# Replacements in a nanobody modelled against a cyanobacterial response regulator

The target was a Cyanophyceae response regulator with a CheY-like receiver domain and a winged-helix DNA-binding domain.

Target sequence, possibly a single domain: MIMKVDMECSLGSDNQAVAPQPLVLVVDDNEDNLSLLAFLVEQLDCQIITAIDGKTALDLMENHQPALILLDMMLPDLDGLEVLSRIRQNPVNAKIPVIAVTAMARAQDRERILSAGCDEYVTKPYNVDEIEALMRRYLSQ

Starting nanobody (VHH) binder, numbered sequentially: QLQLVESGGGLVQAGGSMRLSCAASRNIRSFILGWHRQAPGKQRELVAKIRGTSPKYADSVKGRFTISRDNTKNTVYLQMNSLKVEDTAVYYCAALDVEESKLYWGQGTQVTVSS

A model of the two together, with the target as the first chain:
Amino acid sequence: MIMKVDMECSLGSDNQAVAPQPLVLVVDDNEDNLSLLAFLVEQLDCQIITAIDGKTALDLMENHQPALILLDMMLPDLDGLEVLSRIRQNPVNAKIPVIAVTAMARAQDRERILSAGCDEYVTKPYNVDEIEALMRRYLSQ
Amino acid sequence: QLQLVESGGGLVQAGGSMRLSCAASRNIRSFILGWHRQAPGKQRELVAKIRGTSPKYADSVKGRFTISRDNTKNTVYLQMNSLKVEDTAVYYCAALDVEESKLYWGQGTQVTVSS
């Protein structure tokens, strides 16, 4: 299911002229998680696209340039680290901020994920204020 | 674990008013509450949401719609004034449990605005 949010990003604009809405890609195999994050993104005046697995996420990136990616590290088809590696290997996408969102809470998992090139790491369950603040920070860059 | 039941929808003439209610099965004081709508052939879109006493509205409804909440009745309301045919949609109540990071939806209520 793909959901788009037609709202202006309130924190990322230094120019008060109407700007193109930034695109957020959310990758998570759980529909409830996708709906939750879409609900939060709606407040940020951003467009959203969603993927339920790693292959779909990579396919979407062939035709879209997200300003931010929220990536579940535990996907049904590909290791989230493999998805991240493919994103980073493509020069068109290599600088896009990636926030890893995962149920994996051990320190060694965090180190592996950050070393693989994620910009942030967030464990499930997360506080919605925390993830919203992270999204605002990276969308303003 | 949370049930949301919308009521108050129906048929109304353009220019008219209607009030939607959404009753929650338990305490919603700490929740972010909202209304979304889905018109035929369109995707679901935000109409209004409220956190504490701070509402936010879609541009298309600002000045015409008012979201409010009554925490003692575990109910959220949408007052819709100056209705337009374009407001025709199924309206869904949403409640986000901030502490559990869980979003709940009602089953929707039809609002039909006729000219």

All structures and effects described here are model predictions, and none was tested experimentally.

## 1. R51→N + L103→D

R51→N + L103→D weakened predicted affinity relative to the starting design, which remained the parent, meaning the best design so far. Binder R51 in CDR2 had formed a salt bridge with target D129, while L103 in CDR3 had packed against target S35, L36 and F39. The new design could not be placed reliably. Losing the charge pair or introducing a carboxylate beside hydrophobic side chains could each have been responsible.

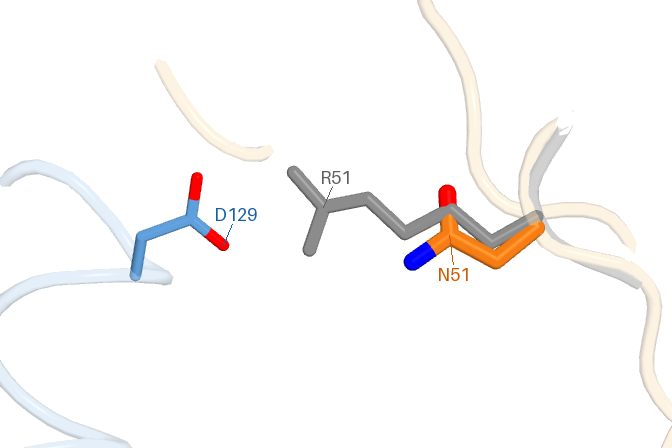
R51→N overlaid on the parent's pose, with the old side chain gray, the new one orange and target D129 blue. Only one of the repeated predictions is pictured each time, with dashes for its possible hydrogen bonds; only those that persist from model to model count as bonds in the text.

## 2. V98→S

According to the structural model, V98→S left binding about the same, and the parent was retained. Valine in CDR3 had rested on target V128, whereas the smaller, polar serine only grazed V128 and D129. New packing of binder I32 on target Q43 and binder S101 on V128 may have compensated, although binder R51 also came near the like-charged target R136.

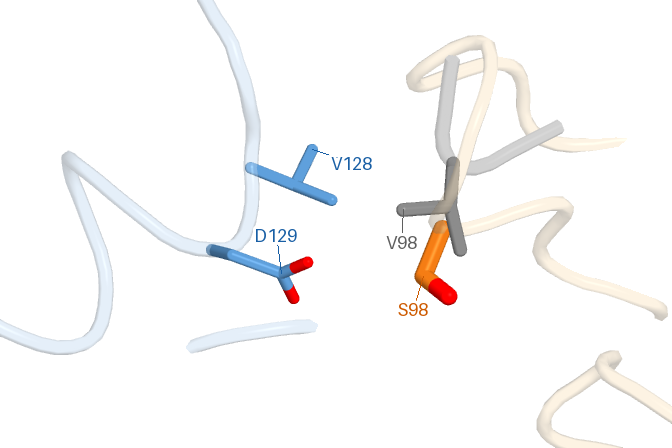
V98→S beside target V128 and D129.

## 3. I32→L + L96→R + S101→R

With I32→L + L96→R + S101→R, computed affinity fell, and the replacements were discarded. In the parent, I32 contacted target F39, L96 lay against target L36, F39 and V128, and S101 hydrogen-bonded to the backbone of target Y126. No dependable binding pose emerged afterwards. A charged arginine in the hydrophobic surroundings of position 96 was a plausible cause, but its effect was not isolated.

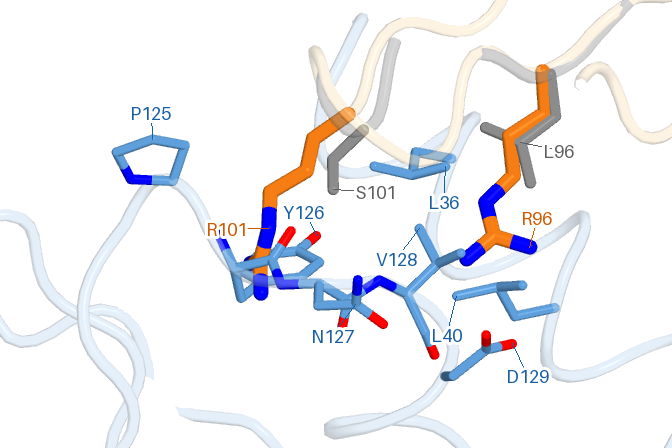
L96→R + S101→R overlaid on the parent's pose near target L36, L40, Y126 and V128.

## 4. K56→L

K56→L greatly improved predicted affinity, and this design became the parent. Lysine in CDR2 had donated a hydrogen bond to the backbone of target Q43; leucine packed against that residue instead. Target E42 also gained packing from binder H36 and a salt bridge from binder K49. Leucine costs less to remove from water than lysine and may have let its neighbours settle closer to this target helix.

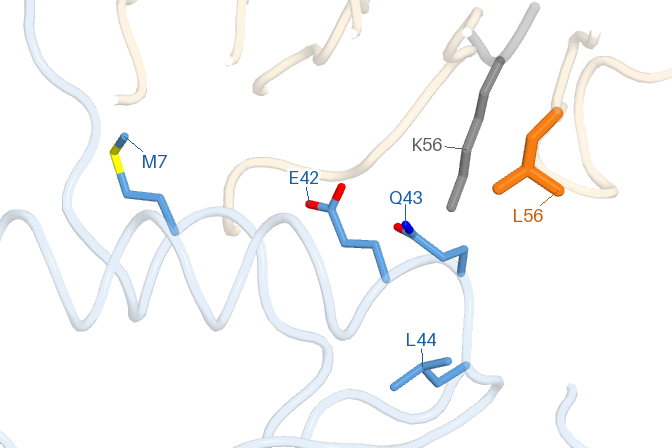
K56→L with target M7, E42, Q43 and L44.

## 5. R51→N

In the model, R51→N alone sharply decreased binding and was not kept. The salt bridge to target D129 was removed, and the binder's placement became uncertain. Asparagine is shorter than arginine and uncharged, so this single replacement suggested that the interface depended on a long, positive side chain reaching D129.

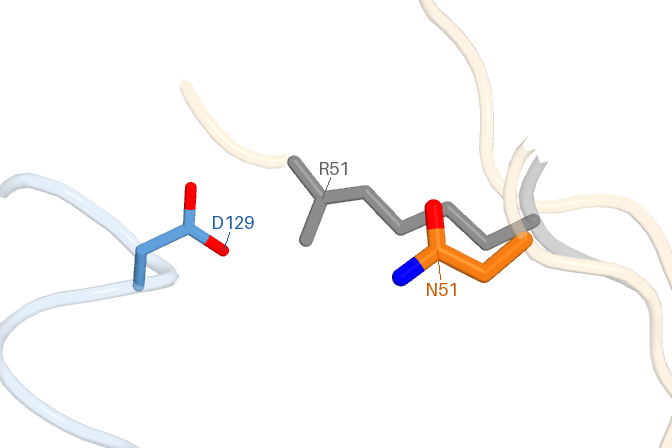
R51→N superimposed on the parent's pose beside target D129.

## 6. F31→D + S101→A

After F31→D + S101→A, expected affinity held roughly steady, and the parent stayed in place. Neither residue at binder position 31 made a persistent target contact. Alanine at 101 gave up serine's hydrogen bond to the target Y126 backbone and only brushed L36, Y126 and V128. The pose shifted and binder I32 gained contact with target Q43, which may have offset the lost bond.

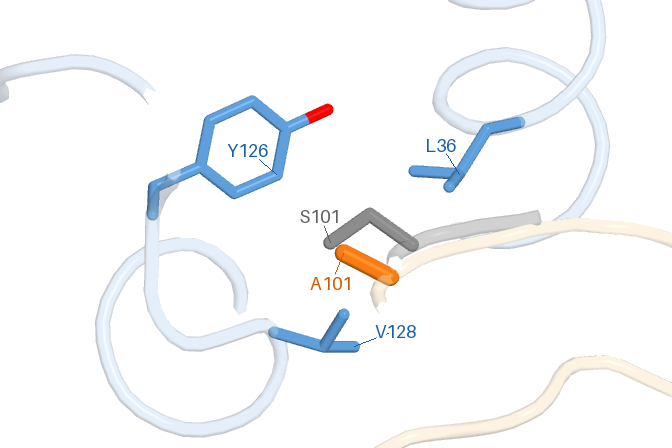
S101→A near target L36, Y126 and V128.

## 7. K49→H + L96→W

K49→H + L96→W severely weakened predicted affinity and was rejected. Binder K49 had packed against target F39 and E42, formed a salt bridge with E42, and hydrogen-bonded to Q43 and the F39 backbone. Binder L96 had fitted among target L36, F39, L40 and V128. The model found no convincing arrangement for the new design. A shorter, mostly neutral histidine probably could not sustain lysine's network, and tryptophan may have been too bulky.

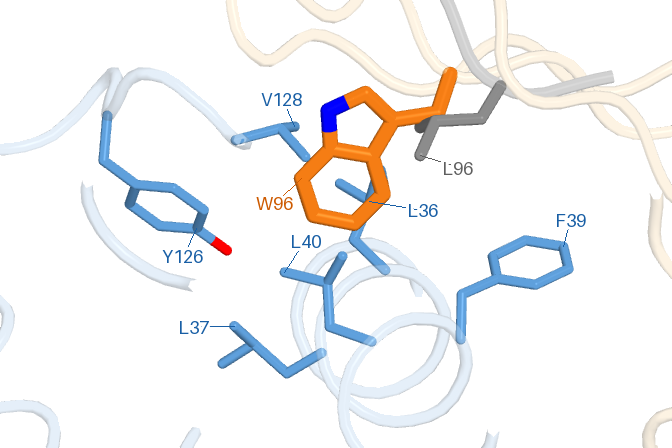
L96→W among target L36, F39, L40 and V128.

## 8. S30→N + L56→K + S101→A

According to the model, S30→N + L56→K + S101→A decreased binding, so the parent was unchanged. Binder position 30 had no stable contact before or after. K56 exchanged leucine's packing on target Q43 for a hydrogen bond to its backbone and a salt bridge with target D45. A101 packed against target Y126 in place of serine's hydrogen bond.

In the shifted pose, binder V98 gained a backbone-to-backbone hydrogen bond with target V128, while binder H36 lost its packing on target E42. The added polar contacts apparently did not make up for the losses.

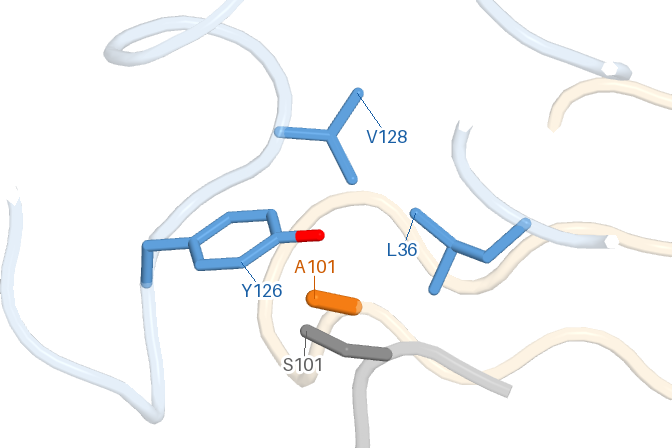
S101→A with target L36, Y126 and V128.

## 9. S30→N + L56→K

When the binder carried only S30→N + L56→K, computed affinity also fell, and the pair was dropped. N30 made no lasting contact, and K56 bonded to the target Q43 backbone instead of packing on the residue. The pose moved, again costing binder H36 its packing on target E42. Together with design 4, this pointed to the return of lysine as the likely liability.

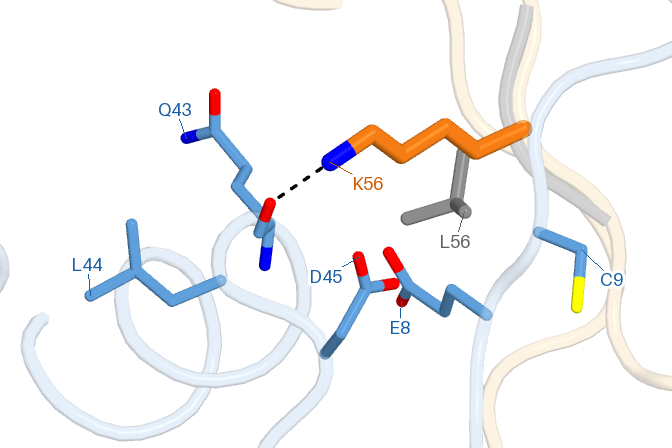
L56→K near target Q43, L44 and D45, with the parent overlaid on the new pose.

## 10. I32→T + S54→R

I32→T + S54→R greatly weakened predicted affinity and was not carried forward. Binder I32 in CDR1 had leaned on target F39, while S54 in CDR2 had no consistent partner. The resulting complex was too uncertain to assign contacts. Threonine offers an aromatic ring less hydrophobic surface, and arginine adds bulk and charge to CDR2; either could have contributed.

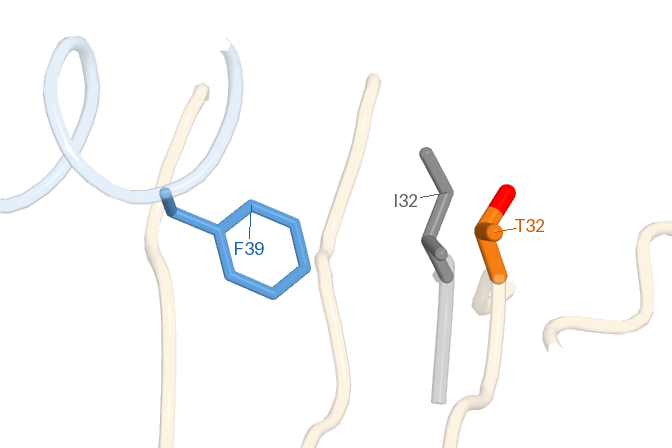
I32→T beside target F39.

## 11. S54→G

The model indicated that S54→G strongly decreased binding, and serine was retained. S54 had made no steady contact with the target, yet the glycine design lacked a well-defined pose. The contacts did not explain this result, although glycine may have made CDR2 too flexible.

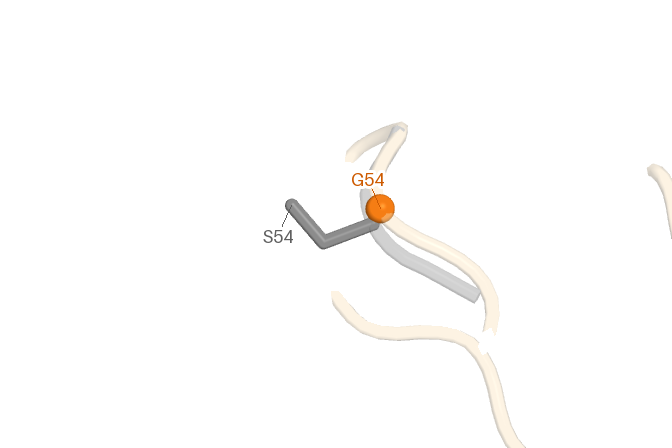
S54→G overlaid on the parent's pose, with no target residue near enough to be drawn.

## 12. R29→A + S30→N + S101→A

With R29→A + S30→N + S101→A, expected affinity rose, and all three replacements entered the parent. Binder positions 29 and 30 did not engage the target consistently in either form. A101 traded the hydrogen bond to target Y126 for packing, and in the shifted pose the backbones of binder V98 and target V128 formed a hydrogen bond.

That bond had also appeared in design 8 but not in design 9, suggesting that alanine helped CDR3 approach the target. However, design 6 contained A101 without a gain, so no single replacement could be credited.

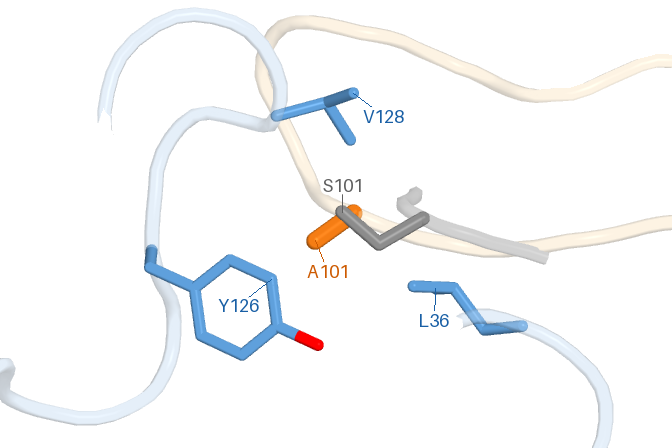
S101→A alongside target L36, Y126 and V128.

## 13. I32→V + L103→G

I32→V + L103→G markedly weakened predicted affinity and was discarded. Both original side chains had touched target F39, and L103 had also covered target S35 and L36. The design could not be positioned with confidence. Valine is a carbon smaller than isoleucine and glycine has no side chain, so the pair probably removed too much hydrophobic cover from this helix.

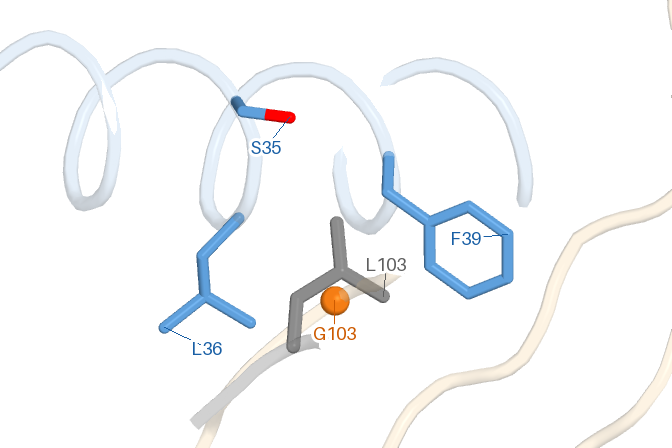
L103→G with target S35, L36 and F39.

## 14. L56→I

According to the structural model, L56→I left binding essentially unaffected, and the parent kept leucine. Isoleucine packed against target Q43 as leucine had. The position appeared to suit an aliphatic side chain of this size regardless of where it branched.

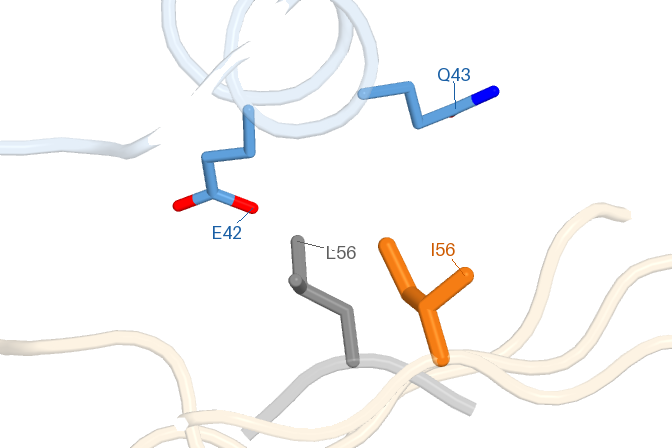
L56→I beside target E42 and Q43.

## 15. I32→L + P55→L

After I32→L + P55→L, computed affinity rose, making this design the parent. Binder L32 preserved the contact with target F39 and also reached Q43. Neither proline nor leucine at binder position 55 had a regular target partner, and binder R51 lost a salt bridge it had made with target E132. The broader packing at 32 or an altered CDR2 backbone could have produced the gain. The result also suggested that I32→L had not driven the loss in design 3.

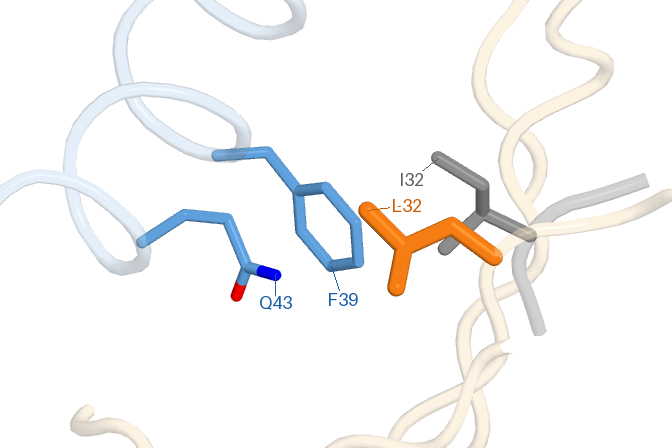
I32→L with target F39 and Q43.

## 16. L103→W

L103→W greatly weakened predicted affinity and was rejected. Leucine had fitted against target S35, L36 and F39, whereas tryptophan yielded no trustworthy pose. Hydrophobicity alone therefore seemed insufficient. Designs with aspartate or glycine here had also lost ground, albeit alongside other replacements, consistent with a site that favored a nonpolar side chain of about leucine's size.

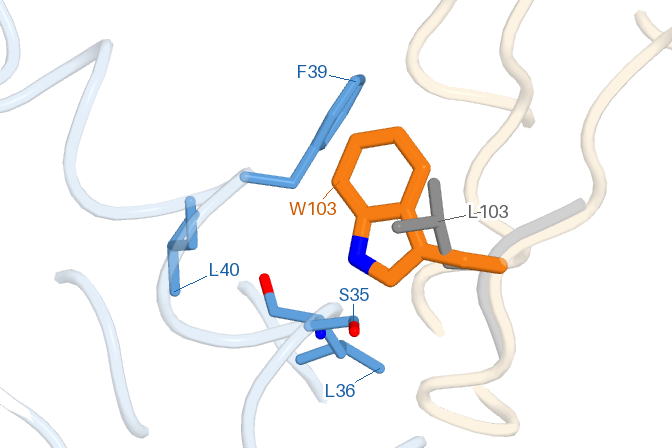
L103→W overlaid on the parent's pose near target S35, L36, F39 and L40.

## 17. L56→Q + D97→L

In the model, L56→Q + D97→L sharply decreased binding, and the parent was retained. Binder L56 had packed on target M7 and Q43; glutamine instead hydrogen-bonded to the Q43 backbone. Binder D97 had lightly touched target V128, while L97 made no persistent contact.

The pose shifted, bringing the binder's own Q43 against target Q47 and the I48 backbone, and binder R44 against target E42. Binder L32 and L46 lost their packing on target Q43 and E42, respectively, and binder K49 lost its bond to the target F39 backbone. Glutamine's resemblance to lysine at 56 suggested a penalty for polarity, though D97→L may also have mattered.

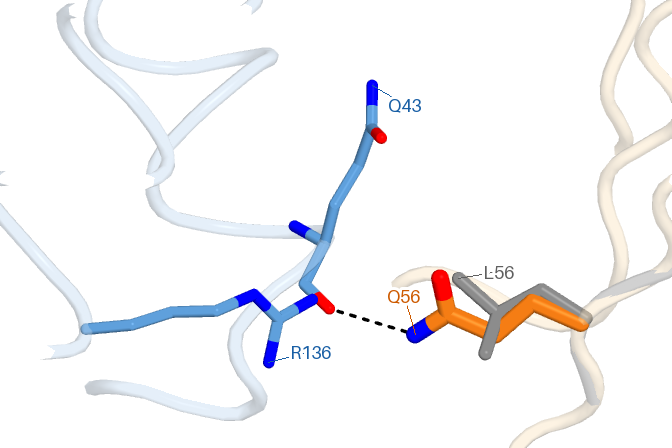
L56→Q with target Q43 and R136, the parent overlaid on the new pose.

## 18. L32→M + K49→F + L103→K

With L32→M + K49→F + L103→K, expected affinity fell steeply, and none of the replacements was kept. All three parent residues had contacted target F39, and no reliable complex was obtained without them. Phenylalanine could not reproduce lysine's polar bonds to target F39, E42 and Q43, while K103 introduced charge where leucine had met target L36 and F39. These were plausible causes, but could not be separated from the more flexible methionine at 32.

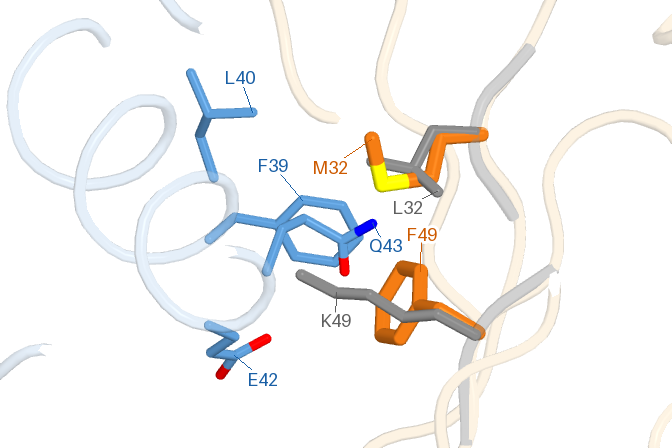
L32→M + K49→F overlaid on the parent's pose near target F39, L40, E42 and Q43.

## Best design and target preferences

Design 15 was the best overall, carrying R29→A + S30→N + I32→L + P55→L + K56→L + S101→A. Its predicted binding was far better than that of the starting design, and its interface was modelled with moderate confidence.

Final sequence: QLQLVESGGGLVQAGGSMRLSCAASRNIANFLLGWHRQAPGKQRELVAKIRGTSLLYADSVKGRFTISRDNTKNTVYLQMNSLKVEDTAVYYCAALDVEEAKLYWGQGTQVTVSS

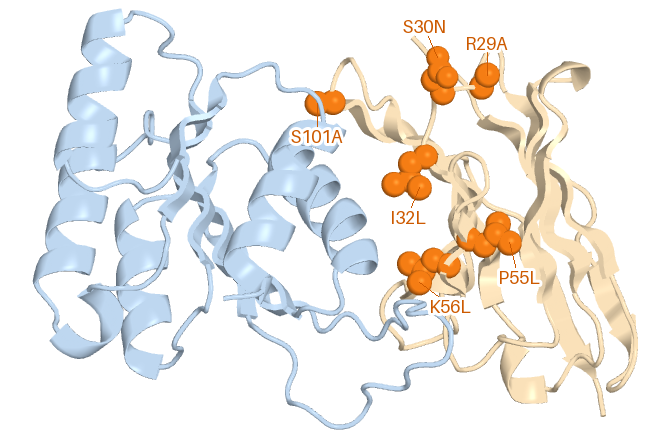
The final complex, with the target pale blue, the binder pale orange and side chains that differ from the start shown as orange spheres.

The predictions favored a hydrophobic surface around target F39, supplied by binder L32, A94, L96, L103 and W105, with L96 and L103 extending to target L36. Beside it, they favored specific polar partners: binder H36 and K49 for target E42, K49 for target Q43, and a long, positive R51 for target D129. Leucine or isoleucine suited binder position 56, against target Q43. In CDR3, a small A101 against target Y126 accompanied backbone pairing between binder V98 and target V128, although its separate benefit was not established.

The predictions disfavored lysine at binder position 56, asparagine at 51, tryptophan at 103 and glycine at 54, even though position 54 lacked a steady contact. Less directly, the combined replacements argued against replacing K49, placing charge or excess bulk at 96, making 56 polar, shrinking 32, or making 103 small or charged. Overall, the modelled target preferred medium-sized aliphatic side chains against its helix, with the flanking salt bridges preserved.